User: The binder covers a patch of methionine–tRNA ligase formed by two loops and their adjoining strands. It is a 76-residue minibinder.

Target: MSKEVPFEEFSRLDIRIGKIVDAQQIAGSKKLIKLTIDIGGVMKTSVAGIGDNYKPDQLSSKLVAIVTNLKPRKVFGIESEVMILAALDGPNVSILQPDKQVSAGSKVT

Starting binder: NLYIEELAEIAKQQEGIYSDYFENILEKAKAGDLEEALKFAEALREATEGSEEPENVAAYEGAAKMVELVRKLMGQ

Predicted structure:
Amino acid sequence: MSKEVPFEEFSRLDIRIGKIVDAQQIAGSKKLIKLTIDIGGVMKTSVAGIGDNYKPDQLSSKLVAIVTNLKPRKVFGIESEVMILAALDGPNVSILQPDKQVSAGSKVT
Amino acid sequence: NLYIEELAEIAKQQEGIYSDYFENILEKAKAGDLEEALKFAEALREATEGSEEPENVAAYEGAAKMVELVRKLMGQ
């Protein structure tokens, strides 16, 4: 059962559009992909479990919504600095993208 | 094989970001690719060693157990 969240708590999340500039599958993992993401001139790393639905070469240049201000964590020894947002529909994972073209670094509300 | 069953139990208990990695180790071992299974188990153990993050602590423990079991399989 989900609890209601005050807007102030939601507004603490820094959500932006990033542009994926590099993607590499983590050796030995079918799902984990290391992403390098441009957030308007700043490069950040994300490790995301989207490999069942995306190959690394399909991800380059894609825009994606990201959360930039979560505590970084290490995944397979890689510091994952931002989290990409994706829709989960059973086995299907679909990254969230802006409907219209926007710049990397654009704020999401 | 009892060691394969133990590997499967470890993989079944893994949830979160490493669960597919543990499944890959299990599948390599079941296919008889024991050197690859060992390499992947050792890689995860080394990558998570010393981390205080709960998911990495659990992954370290699971990977360490898998290293032992795969080595036992290799000795049969």
């Amino acid at each position: 059962m989900s609890k209601e969240v005050p807007f102030e708590e939601f507004s603490r999340l820094d959500i932006r559009i990033g542009k994926i500039v590099d993607a590499q599958q983590i050796a030995g993992s079918k799902k984990l992909i290391k992403l390098t993401i441009d957030i308007g001139g700043v490069m950040k790393t994300s490790v995301a479990g989207i490999g069942d639905n995306y190959k690394p070469d399909q991800l380059s240049s894609k825009l994606v919504a990201i959360v930039t201000n979560l505590k970084p964590r290490k995944v397979f020894g890689i510091e994952s600095e931002v989290m990409i947002l994706a829709a989960l529909d059973g086995p299907n994972v679909s990254i969230l993208q802006p409907d219209k073209q926007v710049s990397a670094g654009s704020k999401v509300t | 094989n009892l060691y394969i069953e133990e590997l499967a139990e470890i993989a079944k208990q893994q949830e979160g970001i490493y669960s597919d990695y543990f499944e890959n180790i299990l599948e390599k071992a079941k296919a008889g690719d024991l050197e690859e299974a060992l390499k992947f188990a050792e890689a995860l153990r080394e990558a998570t060693e010393g981390s205080e993050e709960p998911e990495n602590v659990a992954a370290y423990e699971g990977a360490a157990k898998m290293v032992e079991l795969v080595r036992k399989l290799m000795g049969q």

What does that surface offer?

Advisor: One target stretch, I26 to L32, presents exposed backbone and the lysines K30 and K31. The other, R73 to G77, pairs positive charges with hydrophobic V75 and F76. All structures and binding effects here are computed, not measured, and may be mistaken.

User: Each trial edits the best binder so far, the parent sequence. Trial 1 makes Y18F and A47L. Loop residue Y18 contacts target V75 and F76, hydrogen bonding to F76's backbone; A47, in helix 3, also meets F76. What happens?

Advisor: Predicted affinity decreases sharply, and no reliable binding position emerges. Losing the tyrosine hydroxyl or crowding F76 could each be responsible.

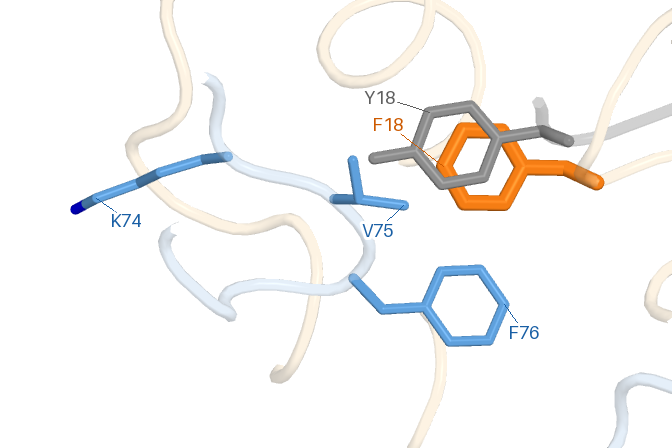
Y18F near target K74, V75 and F76, with the old side chain gray, the new orange and target residues blue. The close-ups each come from a single predicted structure, whose polar contacts are dashed; the discussion ignores those that don't recur across predictions.

User: Trial 2 pairs Y18F with N24M. N24, in helix 2, hydrogen bonds to the backbone of target G28.

Advisor: The pair is predicted to destabilize the complex greatly, leaving its arrangement uncertain. Both edits remove polar groups, possibly costing bonds to the target's backbone.

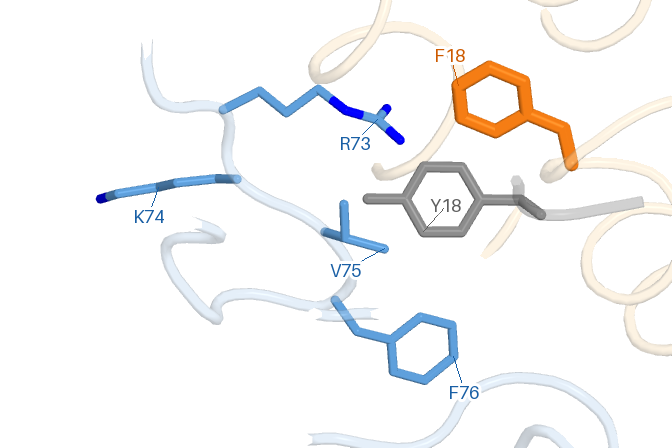
Y18F beside target R73 to F76.

User: Trial 3 tries Y18H and Y21I. Y21, in helix 2, lies against target G28, S29 and F76.

Advisor: This variant is less likely to bind, by the model. H18 preserves the tyrosine's contacts, hydrogen bond included, but I21 reaches only F76. Binder E53 loses its bond to target K74, while gains elsewhere include a salt bridge from binder E27 to target K30. Isoleucine may be too short to span both loops, though neither edit is isolated.

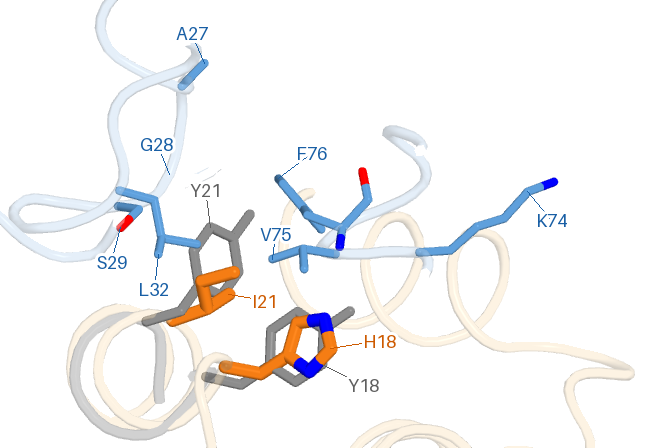
Y21I and Y18H among target G28, S29, V75 and F76.

User: Trial 4 combines I17Q, D20F, L44F and N56E. On the target, I17 touches R73 and V75, D20 hydrogen bonds to S29 and the K30 and K31 backbone, L44 touches F76, and N56 bonds to K74's backbone.

Advisor: Predicted affinity decreases steeply, with no dependable docking. Phenylalanine cannot reproduce D20's hydrogen bonds, which is one plausible cause among several.

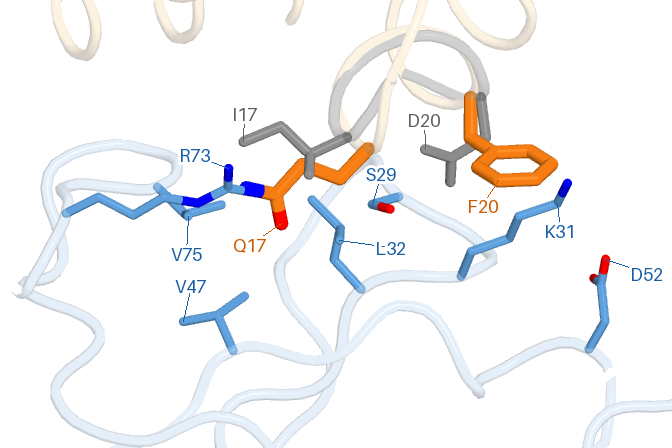
D20F and I17Q, laid onto the earlier pose, near target S29, K31, R73 and V75.

User: Trial 5 makes Y21W and N24Q, enlarging both helix 2 residues that meet target G28.

Advisor: By the model, binding becomes far less likely, and the binder has no clear placement. Larger side chains may fit poorly against this loop.

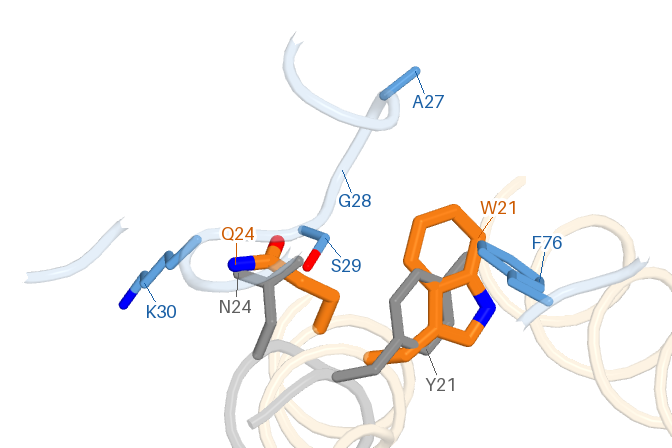
Y21W and N24Q near target A27 to K30 and F76.

User: Trial 6 brings D20Q, F40Y, E55D and N56D. D20 and N56 bond to target backbone, F40 rests on target G28, and E55 forms a salt bridge with target R73.

Advisor: A large decrease in predicted affinity follows, without a trustworthy structure. These modest substitutions alter reach or hydrogen bonding, suggesting that polar geometry matters, but blame cannot be divided.

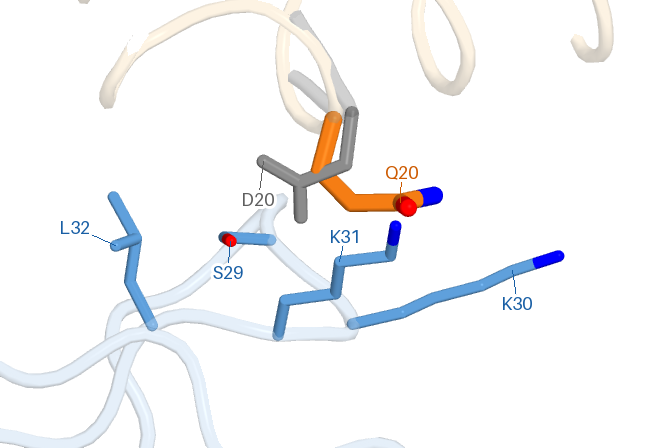
D20Q, laid onto the earlier pose, beside target S29 to L32.

User: Trial 7 is N24F alone, at the asparagine bonded to target G28.

Advisor: It is predicted to destabilize the complex, and the docking is uncertain. The ring cannot replace that hydrogen bond and may be too bulky here.

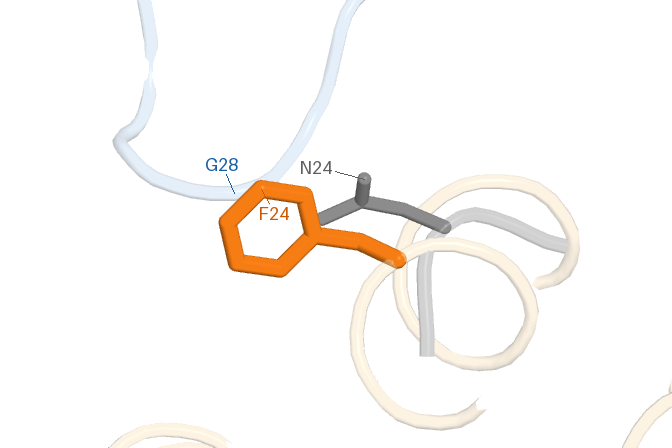
N24F beside target G28.

User: Trial 8 joins N24L to E53Q. N24 bonds to target G28; loop residue E53 touches target R73 and bonds to K74's backbone.

Advisor: Predicted affinity decreases greatly, and no convincing arrangement appears. Removing N24's amide may hurt, as may neutralizing an acid beside positive target residues.

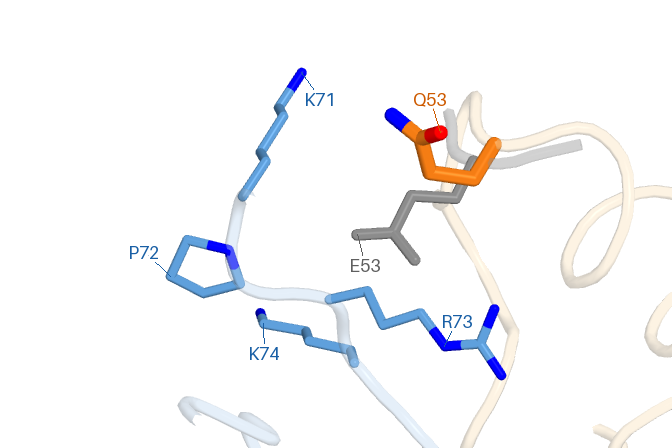
E53Q, laid onto the earlier pose, near target K71 to K74.

User: Trial 9 uses A47L and E53M, changing residues that meet target F76 and R73, respectively.

Advisor: The variant is much less likely to bind, by the model, and its placement is unresolved. Extra bulk at 47 and lost charge at 53 are both suspects.

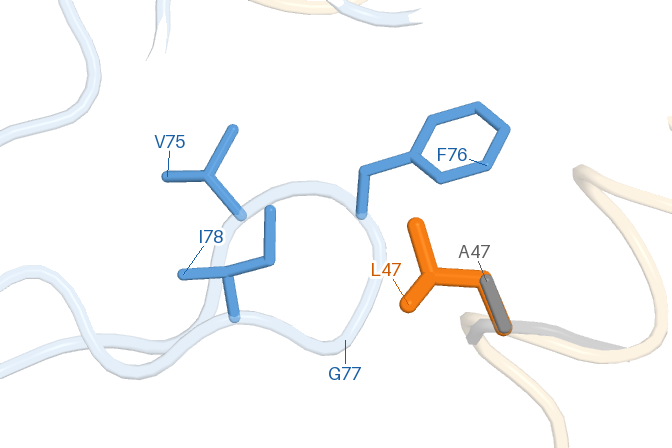
A47L, laid onto the earlier pose, near target V75 to I78.

User: Trial 10 makes only A47F, at the alanine touching target F76.

Advisor: This edit is predicted to destabilize the complex severely, with no reliable structure. Alanine probably leaves room for F76 that a larger side chain takes away.

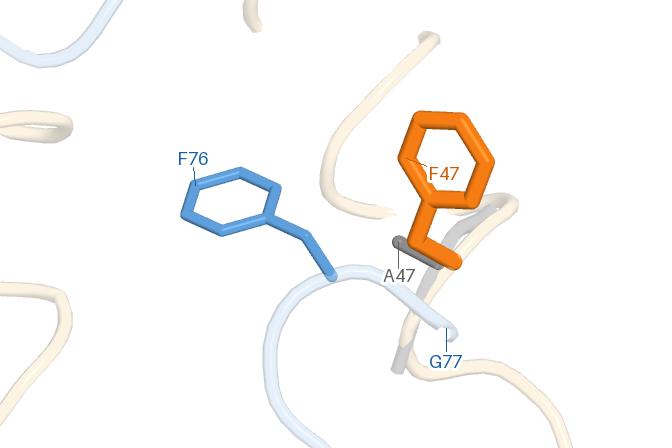
A47F beside target F76 and G77.

User: Trial 11 combines D20S, Y21I, L44I and E55D. D20 holds the target's S29 loop, Y21 and L44 contact target F76, and E55 pairs with target R73.

Advisor: Predicted affinity decreases, and the binder docks differently. S20 bonds to target Q24 and K34, I21 meets target D22 and T36, and I44 meets target V21, while D55 has no stable partner. Shortening D20 may help release the original site.

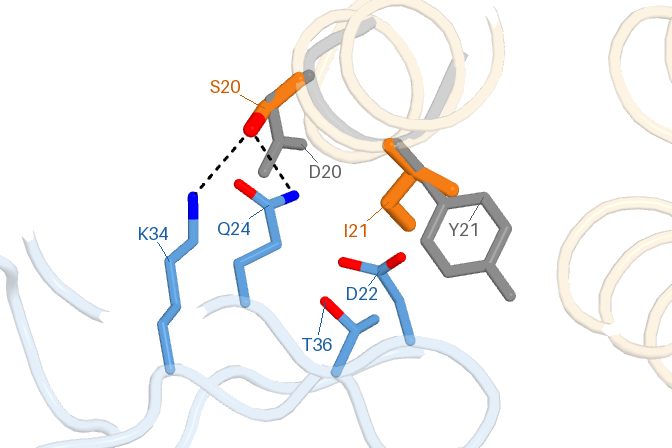
Y21I and D20S near target D22, Q24, K34 and T36, with the old binder laid onto the new pose.

User: Trial 12 tries I17V, Y18F, A47K and E55A. The original residues all touch the target's R73 to F76 stretch.

Advisor: Binding is far less likely, by the model, with no settled position. Adding lysine and removing glutamate may be unfavorable near this positive stretch, besides any crowding at 47.

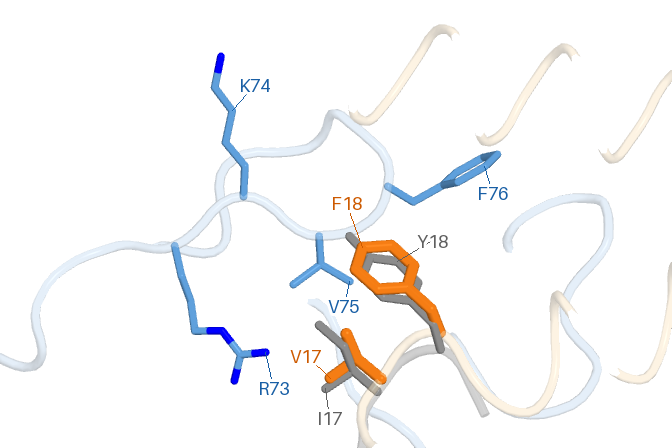
Y18F and I17V near target R73 to F76.

User: Trial 13 makes Y18D, Y21A, A47I and N56Y. Y18, Y21 and A47 surround target F76, and N56 bonds to target K74.

Advisor: The edits are predicted to destabilize the complex strongly, and the interface is undefined. Removing both aromatic rings while enlarging 47 plausibly dismantles the seat for F76.

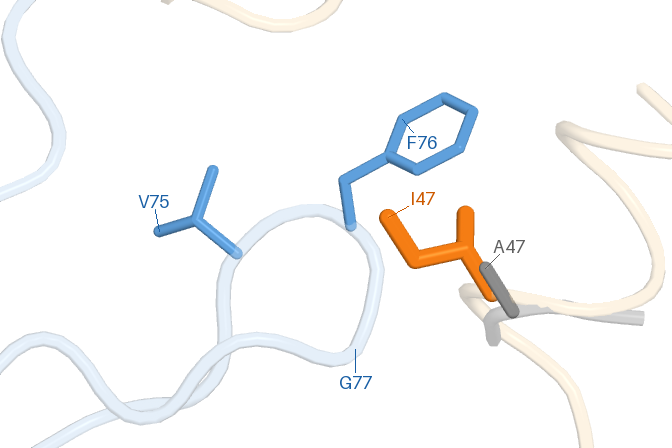
A47I, laid onto the earlier pose, near target V75, F76 and G77.

User: Trial 14 is Y21M alone, replacing the ring against target G28, S29 and F76.

Advisor: Predicted affinity increases, making this the parent sequence. M21 keeps S29 and F76 but leaves G28, and binder D20 now also nestles against S29. A flexible, unbranched side chain may fit between the loops more comfortably.

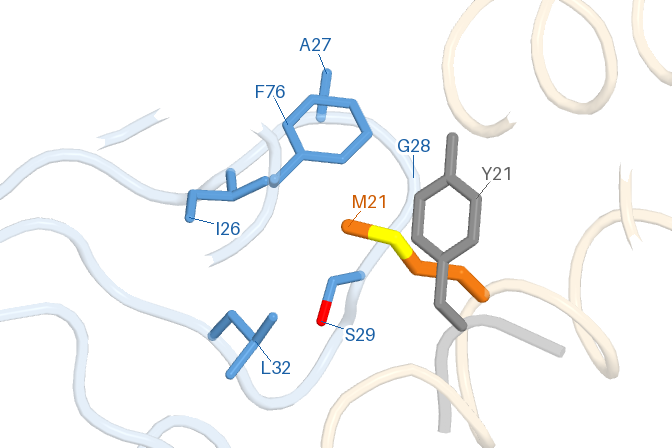
Y21M near target G28, S29, L32 and F76.

User: Trial 15 adds F40M, A43P, A47L and E53R. On the target, F40 now covers A27 and G28, A43 grazes F76, A47 contacts it, and E53 meets R73 and K74.

Advisor: Predicted affinity decreases drastically, without a credible docking. Proline could disrupt helix 3, leucine could crowd F76, and arginine could repel R73.

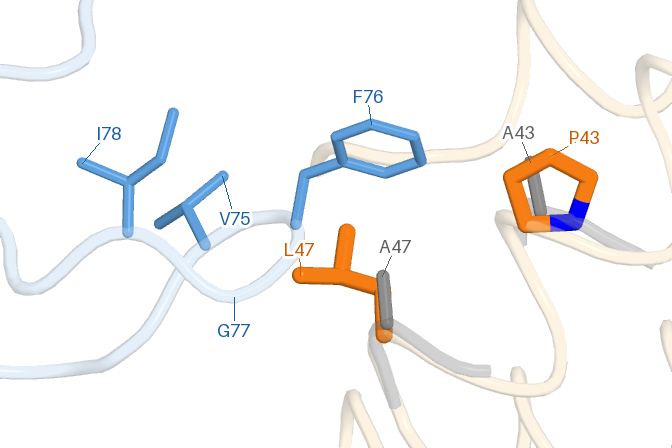
A47L and A43P, laid onto the earlier pose, near target V75 to I78.

User: Trial 16 shortens two loop acids through E15D and E53D. E15 has no persistent target contact; E53 touches target R73 and bonds to K74's backbone.

Advisor: Together they are predicted to stabilize the complex, and both enter the parent sequence. D53 trades its old contacts for a salt bridge with R73, while D15 remains unengaged. The bridge is the likelier explanation, although no trial separates the edits.

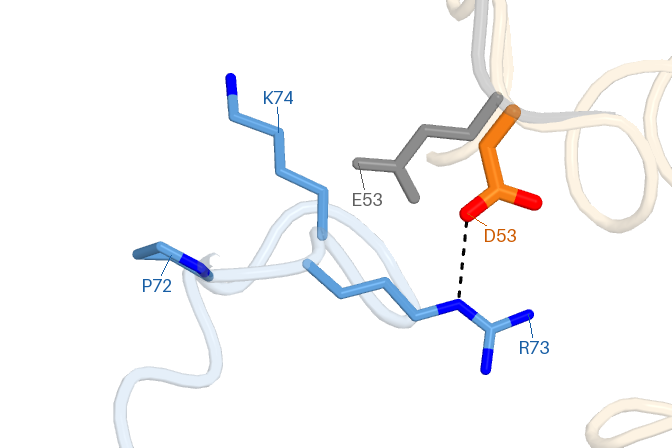
E53D beside target P72, R73 and K74.

User: Trial 17 introduces I17W, S19D, S51D and A64S. I17 now touches only target V75; the others lack lasting target contacts.

Advisor: This variant is more likely to bind, by the model, and becomes the parent sequence. W17 spans target R73 and V75, D19 forms a salt bridge with target K31, D51 brushes target K74, and S64 remains unengaged. Binder G16 gains a backbone bond to K31, while F40 loses target A27 and E55 its bridge to R73. Broader packing and complementary charge may outweigh those losses, but the credit is shared.

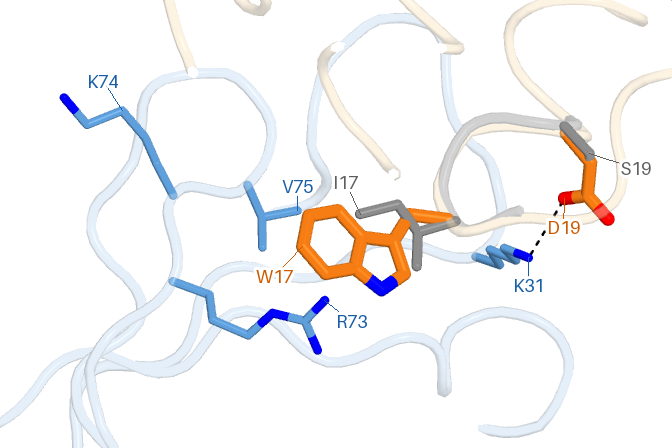
I17W and S19D near target K31, R73, K74 and V75.

User: Trial 18 makes M21F, N24S, L44M and D53E. On the target, M21 contacts S29 and F76, N24 now only grazes G28, L44 touches F76, and D53 pairs with R73.

Advisor: Predicted affinity decreases. F21 swaps S29 for G28, and E53 touches R73 without the salt bridge; S24 and M44 keep their predecessors' contacts. The changes at 21 and 53 therefore seem the likeliest causes.

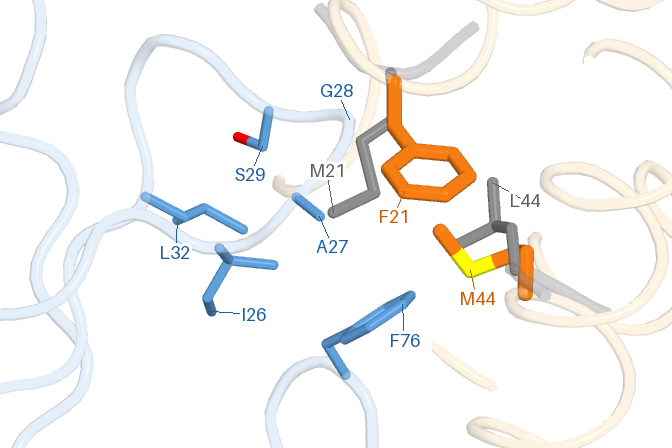
M21F and L44M near target G28, S29 and F76.

User: Which design is best overall, and what does this target want?

Advisor: The trial 17 design, carrying E15D, I17W, S19D, Y21M, S51D, E53D and A64S, has much higher predicted affinity than the start and a confidently modelled interface.

Its sequence: NLYIEELAEIAKQQDGWYDDMFENILEKAKAGDLEEALKFAEALREATEGDEDPENVAAYEGASKMVELVRKLMGQ

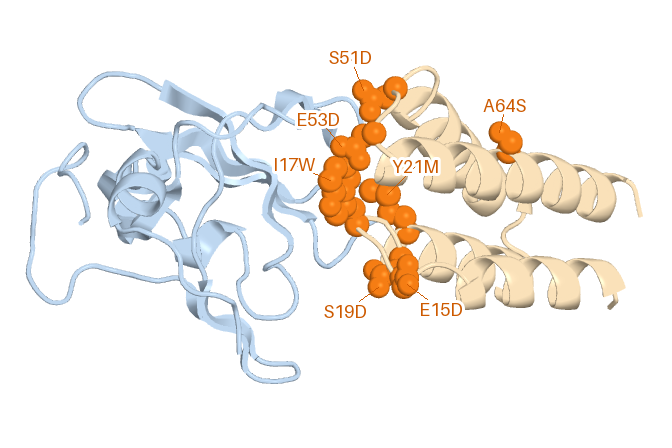
The whole final complex, with the target pale blue, the binder pale orange and side chains changed from the start as orange spheres.

The predictions favor a hydrophobic seat for target F76, built from binder Y18, flexible M21, L44 and small A47, with W17 covering target R73 and V75 and F40 against target G28. They favor aspartates at binder 19 and 53, facing target K31 and R73, and keeping the hydrogen bonds that Y18, D20 and N56 make to the target's backbone.

The clearest things to avoid are bulk at binder 47 and an aromatic ring at 24. Removing Y18's hydroxyl, replacing D20 or losing the acid at 53 also looks unfavorable, though those edits appear only in combinations.